Side-chain changes in an antibody Fv against an Enterococcus KTSC domain

The starting design is an antibody Fv modelled against a KTSC domain-containing protein from Enterococcus. Its heavy and light chains sit together across a patch of the target's strands and loops.

Target sequence: MDMIPVSSSNMVAAGYDSSSQELTVQFQNGAYTHLGVPQYVYDGLMSSPSKGSYYHQNIKRYPYRHGY

Starting design: VH: QVQLQQSGPRLVRPSQTLSLTCAISGDSVTTSFVAWSWIRQSPSRGLEWLGRTGYLNKWYNDYAVSVKSRITVNPDTSRNQFTLQLNSVTPEDTALYYCARSIWLSNTVYLDYWGQGTLVTVSS VL: QSALTQPASVSGSPGQSITISCTGTSSDIGDFNDVTWYQQHPDKAPKVLLYYVNKRASGVSSRFSGSKSGNTASLTISGLQAEDQADYHCSSDTLRRGYVFGGGTKLTVL

Backbone model:
Amino acid sequence: MDMIPVSSSNMVAAGYDSSSQELTVQFQNGAYTHLGVPQYVYDGLMSSPSKGSYYHQNIKRYPYRHGY
Amino acid sequence: QVQLQQSGPRLVRPSQTLSLTCAISGDSVTTSFVAWSWIRQSPSRGLEWLGRTGYLNKWYNDYAVSVKSRITVNPDTSRNQFTLQLNSVTPEDTALYYCARSIWLSNTVYLDYWGQGTLVTVSS
Amino acid sequence: QSALTQPASVSGSPGQSITISCTGTSSDIGDFNDVTWYQQHPDKAPKVLLYYVNKRASGVSSRFSGSKSGNTASLTISGLQAEDQADYHCSSDTLRRGYVFGGGTKLTVL
């Protein structure tokens, strides 16, 4: 999974593996790996003008593990 | 109505493995967007989430850093239950152990159904 | 050590309002960390009261309300009743420490 740097006050990078549907979001102080995430949700994150708001509203609903 | 029923021994010797079982009725251990957690409570540390297992296209686990090296949470689909194994216990592992369902709803995760609790004493 | 700080105890008389605070670091209670509140009566498992800061769980009285400002969440109980005497725990799902609880607050109803 390639982590792509992002411009955000809190989020540092995001990466997506379409074969596993895993979306990893790296913050300054840790990461979450969200499970069962469809491609269009990742695409929406990367095109969003406010990645923090997008994450809270659209990604947090997906079950996750802490870290990678 | 989801119900969680706990079982397992109440006395464990130091260095042994603590093993508890949680039987699920009214839901399935394989239900998506939920996970199956263990929590413990002690006077010195209060409530502590230990870890969870869940199923979403594949099995996954998530463990608290403080116990990650010693803990395993396993599902049993044939019996619709899940287990806690905590290795190498010490008296500091003495606590009231709960199982609970974790649910992801409204962009948050919380513990909506809890078992009855099992007090486990670790002592020689 | 608990990750979230709550007062050890609070008290009030029937009919009054009380507020219980829950404070963490910005990584524990911040823009991305939502707080859940649990009520625990003696010898019982905790029961969820509020999730997502201020959403009431099914069957929970509107006397229970929640808010978050900065790194502090608050549980307010209005119209205090004897049955509200219990322990109250806040929790947050954090990036580095996982799902964590506050130290708990014992509410005494006079």

Antibody residues carry the prefix H: or L: for the heavy or light chain, and unprefixed residues belong to the target. Numbering is sequential along each chain.

On the heavy side, H:Trp104 lies against Pro63 and Tyr64, while H:Leu56 and H:Tyr60 cover Leu35. On the light side, L:Phe32 and L:Leu95 meet Phe27. Salt bridges join H:Lys58 to Glu22 and L:Asp34 to Lys60.

Each mutant is built on the best design so far, the incumbent, and compared with it. All structures and binding effects here are computed, and would need experiments to confirm them.

Changing H:tryptophan 104 to tyrosine is expected to reduce affinity greatly. The mutant has no reliable pose, so its contacts are unknown. The smaller ring may be unable to replace the broad indole that CDR-H3 lays over Pro63 and Tyr64.

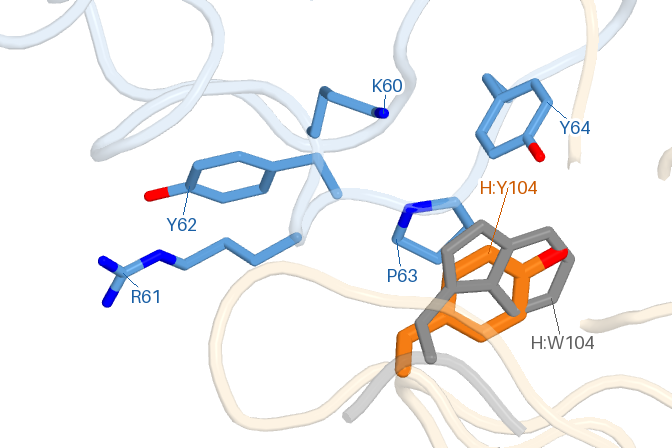
H:tryptophan 104 (gray) to tyrosine (orange), with target residues in blue, including Pro63 and Tyr64. These views use one predicted model apiece and draw its polar contacts as dashes; the text follows the consensus of the predictions, so the two can differ.

A mutant with H:asparagine 107 to aspartate underperforms badly in silico. The asparagine only grazes His56, Gln57, Lys60 and Arg61, yet the mutant cannot be placed with confidence. Such slight contacts do not explain the loss, but nearby basic residues evidently do not guarantee that an acid will suit.

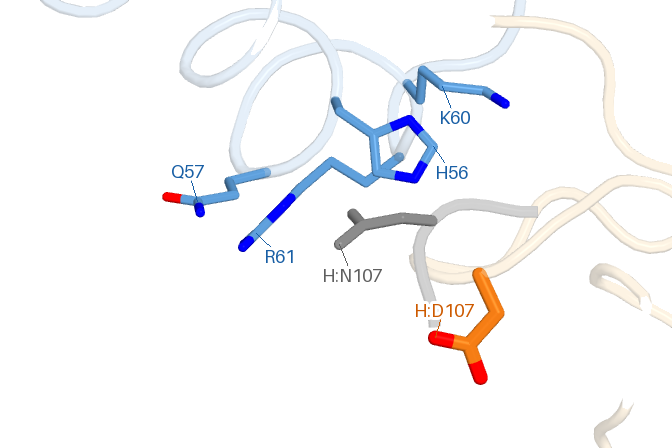
H:asparagine 107 to aspartate, near target His56, Gln57, Lys60 and Arg61.

With L:aspartate 34 to tyrosine, the Fv is predicted to bind far more weakly. No dependable complex emerges. A neutral tyrosine cannot keep the salt bridge to Lys60, and its bulk may add to the cost.

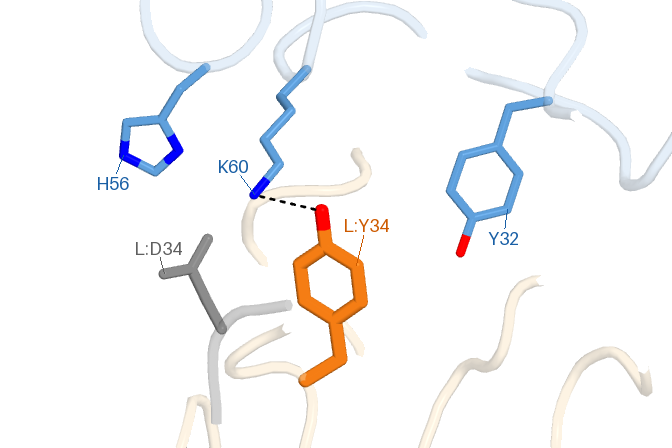
L:aspartate 34 to tyrosine, with target Tyr32, His56 and Lys60.

Changing H:arginine 52 to tyrosine is expected to reduce affinity sharply. Arginine reaches from CDR-H2 to hydrogen-bond with the Tyr64 backbone. A rigid ring probably cannot reproduce that geometry, although the mutant's pose is too uncertain to check.

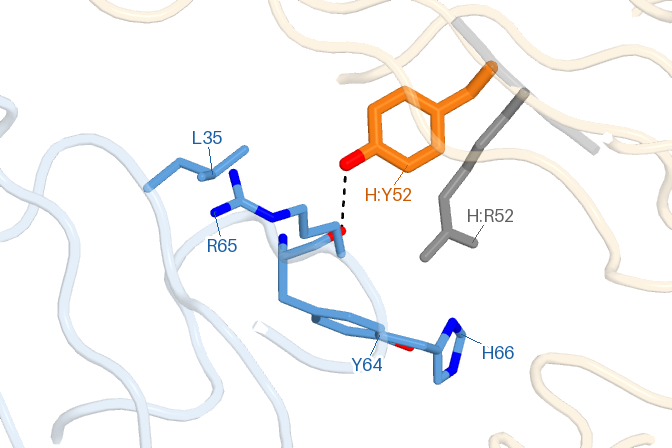
H:arginine 52 to tyrosine, beside target Tyr64, Arg65 and His66.

The mutant carrying H:tryptophan 104 to leucine underperforms by a wide margin in silico, with no trustworthy pose. Since both an aromatic and an aliphatic replacement fare poorly, Pro63 and Tyr64 seem to favor the size and shape of tryptophan.

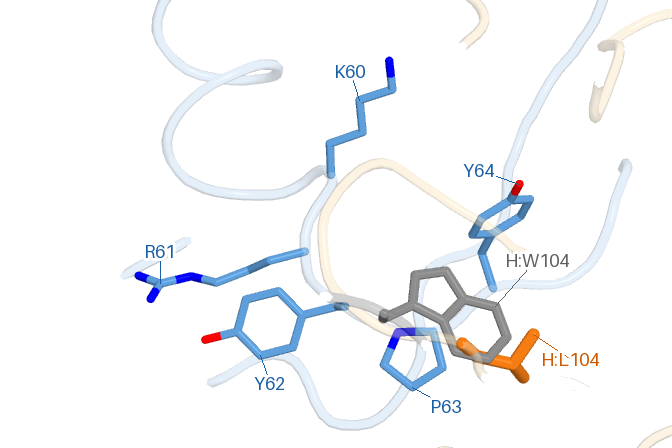
H:tryptophan 104 to leucine, with the target stretch from Lys60 to Tyr64.

Changing H:leucine 56 to methionine is expected to enhance affinity greatly. Leucine touches Leu35, Gly36 and Pro63, and methionine retains Leu35 and Pro63 in this model, so no new partner explains the gain. Its flexible, unbranched chain may simply fit this nonpolar patch better. The mutant becomes the incumbent.

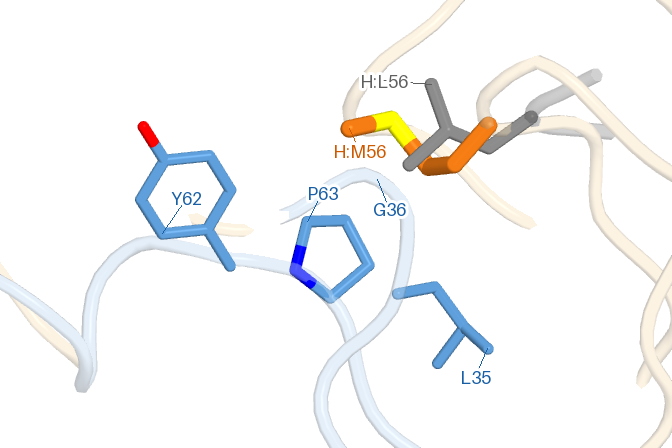
H:leucine 56 to methionine, among target Leu35, Gly36, Tyr62 and Pro63.

With L:aspartate 31 to methionine, the design outperforms the incumbent in silico. The aspartate in CDR-L1 has no lasting target contact, whereas methionine rests against Asn10, and neighboring L:Phe32 gains contact with Lys60. Trading an unpaired charge for packing surface plausibly helps. This change is carried forward alongside H:Met56.

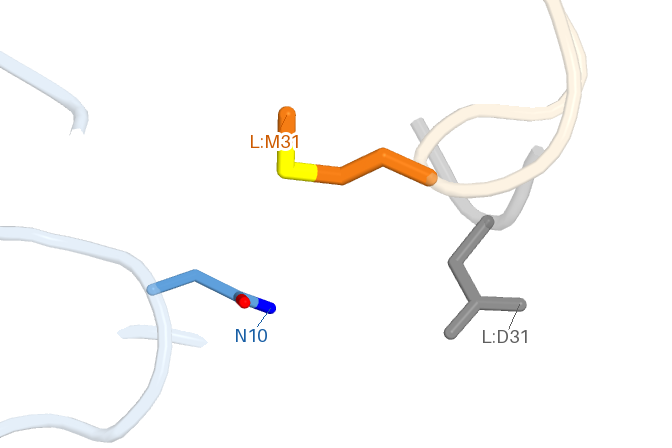
L:aspartate 31 to methionine, beside target Asn10.

Changing H:tyrosine 60 to valine gives a mutant predicted to bind much more weakly. Valine still meets Leu35 and adds Arg65, but the surroundings shift. H:Trp104 trades Tyr64 for Leu35, H:Phe33 leaves Tyr62, and H:Asn107 loses a hydrogen bond that the incumbent makes to the His56 backbone. Although H:Val109 picks up Tyr64, the pattern suggests that the tyrosine helps seat the heavy chain.

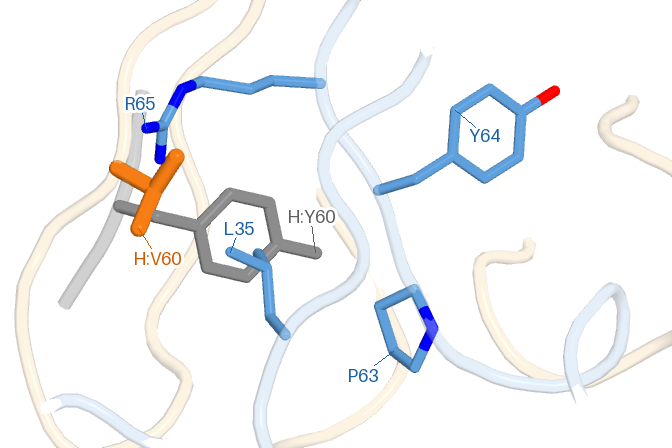
H:tyrosine 60 to valine, with target Leu35, Pro63, Tyr64 and Arg65.

Together, L:serine 27 to threonine and L:aspartate 93 to glycine are expected to reduce affinity severely, and they leave the pose unresolved. In the incumbent, the serine touches Asn29, while the aspartate hydrogen-bonds to Tyr64 and His66 and, through its backbone, to Tyr32. Glycine removes the carboxylate and may loosen CDR-L3, making it the likelier cause, but neither change is tested alone.

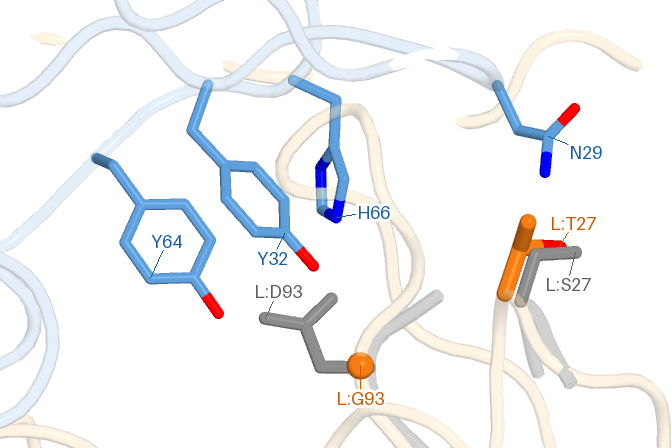
L:aspartate 93 to glycine and L:serine 27 to threonine, overlaid on the earlier design's pose with target Asn29, Tyr32, Tyr64 and His66.

Changing L:methionine 31 to leucine leaves predicted affinity essentially unchanged. Leucine also lies against Asn10, while contact with His56 passes from L:Phe32 to L:Tyr52. Either nonpolar side chain appears to serve, and the incumbent keeps methionine.

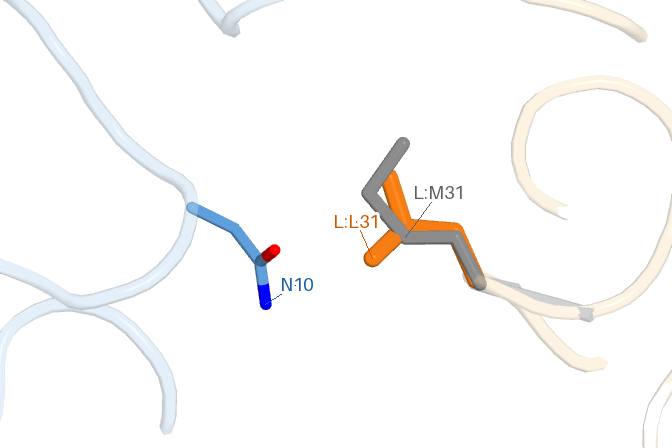
L:methionine 31 to leucine, beside target Asn10.

A mutant combining H:arginine 52 to phenylalanine with L:leucine 95 to valine underperforms in silico. Phenylalanine only brushes Tyr64, without the hydrogen bond to its backbone. Valine keeps most of leucine's partners but loses Asn29, as does L:Ser27. Either change could be responsible. This mutant does hold a pose, so a ring at H:52 cannot by itself explain the larger loss with tyrosine.

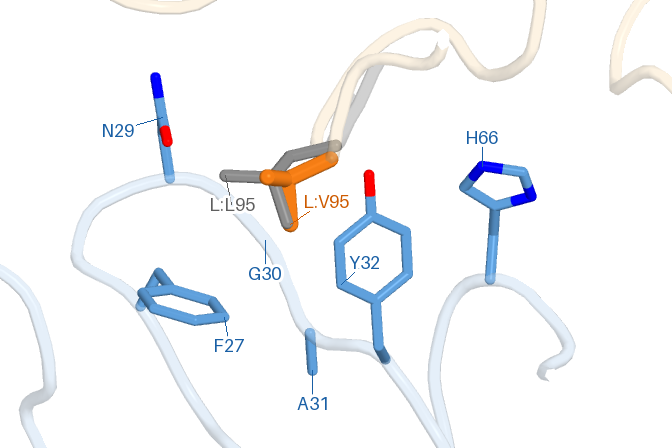
L:leucine 95 to valine, with target Phe27, Asn29, Gly30, Ala31 and Tyr32.

With L:phenylalanine 32 to tyrosine and L:valine 53 to aspartate, the Fv is predicted to bind far more weakly. The incumbent's phenylalanine nestles among Phe27, Tyr32, Tyr55, His56 and Lys60. Tyrosine instead touches only Asn10, which L:Met31 no longer reaches. The hydroxyl may be unwelcome in that largely aromatic cluster. Neither residue at L:53 engages the target steadily, though the new charge could act indirectly.

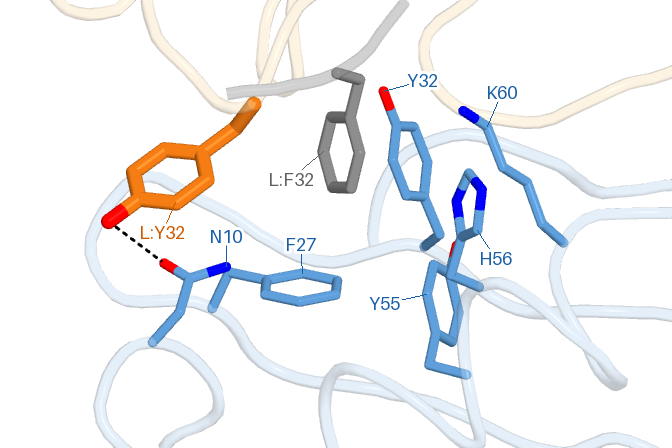
L:phenylalanine 32 to tyrosine, with target Asn10, Phe27, Tyr32, Tyr55, His56 and Lys60.

Pairing L:aspartate 34 to serine with L:arginine 96 to isoleucine is expected to reduce affinity. Serine gives up the Lys60 salt bridge, while isoleucine preserves arginine's contact with Asn29. New hydrogen bonds elsewhere, to His56 and Tyr32, apparently do not compensate. Both replacements at L:34 point to a useful salt bridge, although the effect of serine is not isolated.

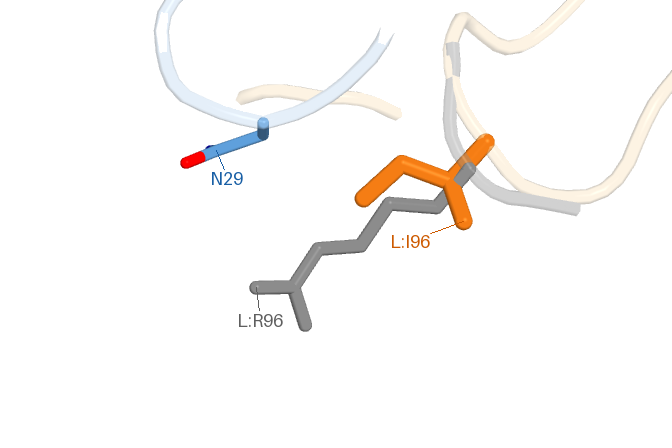
L:arginine 96 to isoleucine, beside target Asn29.

The combination of H:methionine 56 to leucine and L:methionine 31 to glutamate underperforms heavily in silico. Leucine touches the same residues as the incumbent's methionine, while glutamate only skims Asn10 and His56. The result agrees with the single changes, which favor methionine at H:56 and a nonpolar residue over an acid at L:31.

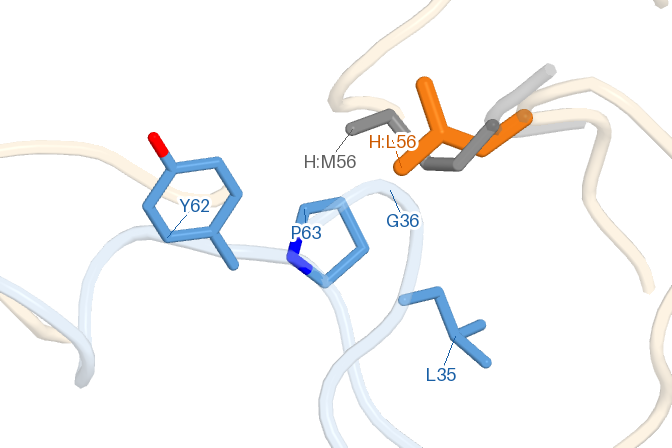
H:methionine 56 to leucine, among target Leu35, Gly36, Tyr62 and Pro63.

A mutant with H:tryptophan 104 to leucine and L:leucine 95 to tyrosine is predicted to bind much more weakly, and its placement is uncertain. The heavy-chain change is already damaging alone in the starting design, so this says little about how tyrosine fits against Phe27, Gly30 and Tyr32.

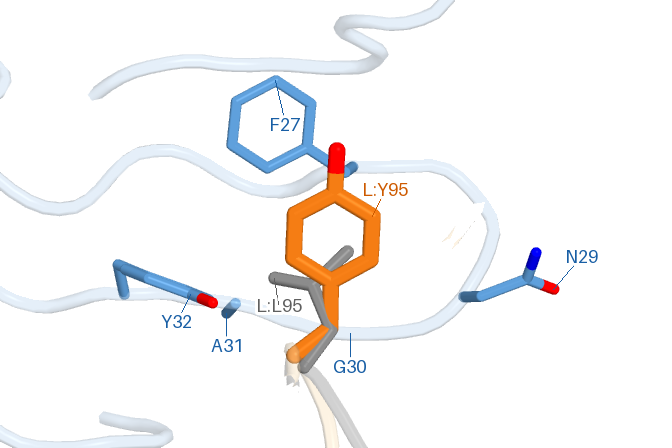
L:leucine 95 to tyrosine, with target Phe27, Asn29, Gly30, Ala31 and Tyr32.

Changing H:lysine 58 to arginine along with L:threonine 94 to asparagine yields a mutant that outperforms the incumbent in silico. Arginine rests on Ser20 and forgoes lysine's salt bridge to Glu22, while asparagine keeps threonine's backbone hydrogen bond to His66. L:Ser27 now hydrogen-bonds to Asn29, and L:Asp93 engages Tyr32 through its side chain instead of its backbone. These adjustments may underlie the gain, but neither change can be credited alone. Both are kept.

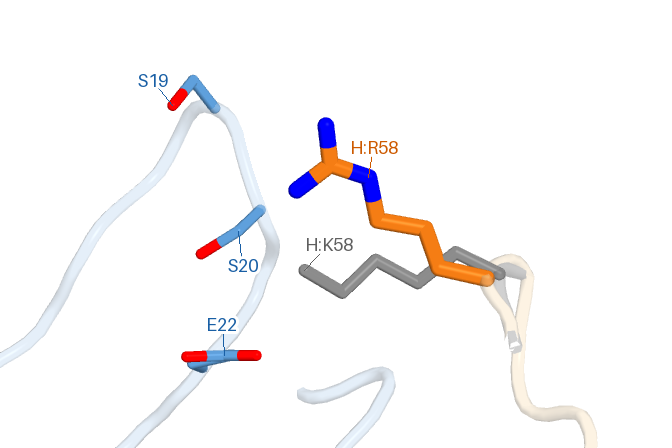
H:lysine 58 to arginine, near target Ser19, Ser20 and Glu22.

The best design overall carries H:Met56, H:Arg58, L:Met31 and L:Asn94. It is predicted to bind far more tightly than the start, with a confidently modelled interface.

Final design: VH: QVQLQQSGPRLVRPSQTLSLTCAISGDSVTTSFVAWSWIRQSPSRGLEWLGRTGYMNRWYNDYAVSVKSRITVNPDTSRNQFTLQLNSVTPEDTALYYCARSIWLSNTVYLDYWGQGTLVTVSS VL: QSALTQPASVSGSPGQSITISCTGTSSDIGMFNDVTWYQQHPDKAPKVLLYYVNKRASGVSSRFSGSKSGNTASLTISGLQAEDQADYHCSSDNLRRGYVFGGGTKLTVL

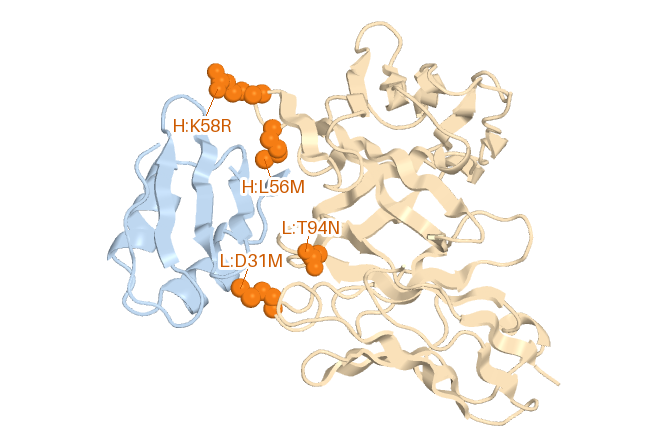
The whole final complex, with the target in pale blue, the Fv in pale orange and side chains that differ from the start as orange spheres.

Against this target, the predictions favor close packing on two patches. Around Leu35, Pro63 and Tyr64, they prefer a broad tryptophan at H:104, a flexible methionine at H:56 and tyrosine at H:60. Around Phe27 and Tyr32, they support keeping L:Phe32 and L:Leu95, though only on evidence from paired changes, with methionine or leucine at L:31 reaching Asn10.

The favored polar contacts are H:Arg52 to the Tyr64 backbone, L:Asp34 to Lys60, and probably L:Asp93 to Tyr32, Tyr64 and His66. H:Arg58 and L:Asn94 are favored as a pair, even without the Glu22 salt bridge. The predictions argue against shrinking the rings at H:104 or H:60, against an acid at H:107 or L:31 and, more tentatively, against adding a hydroxyl at L:32.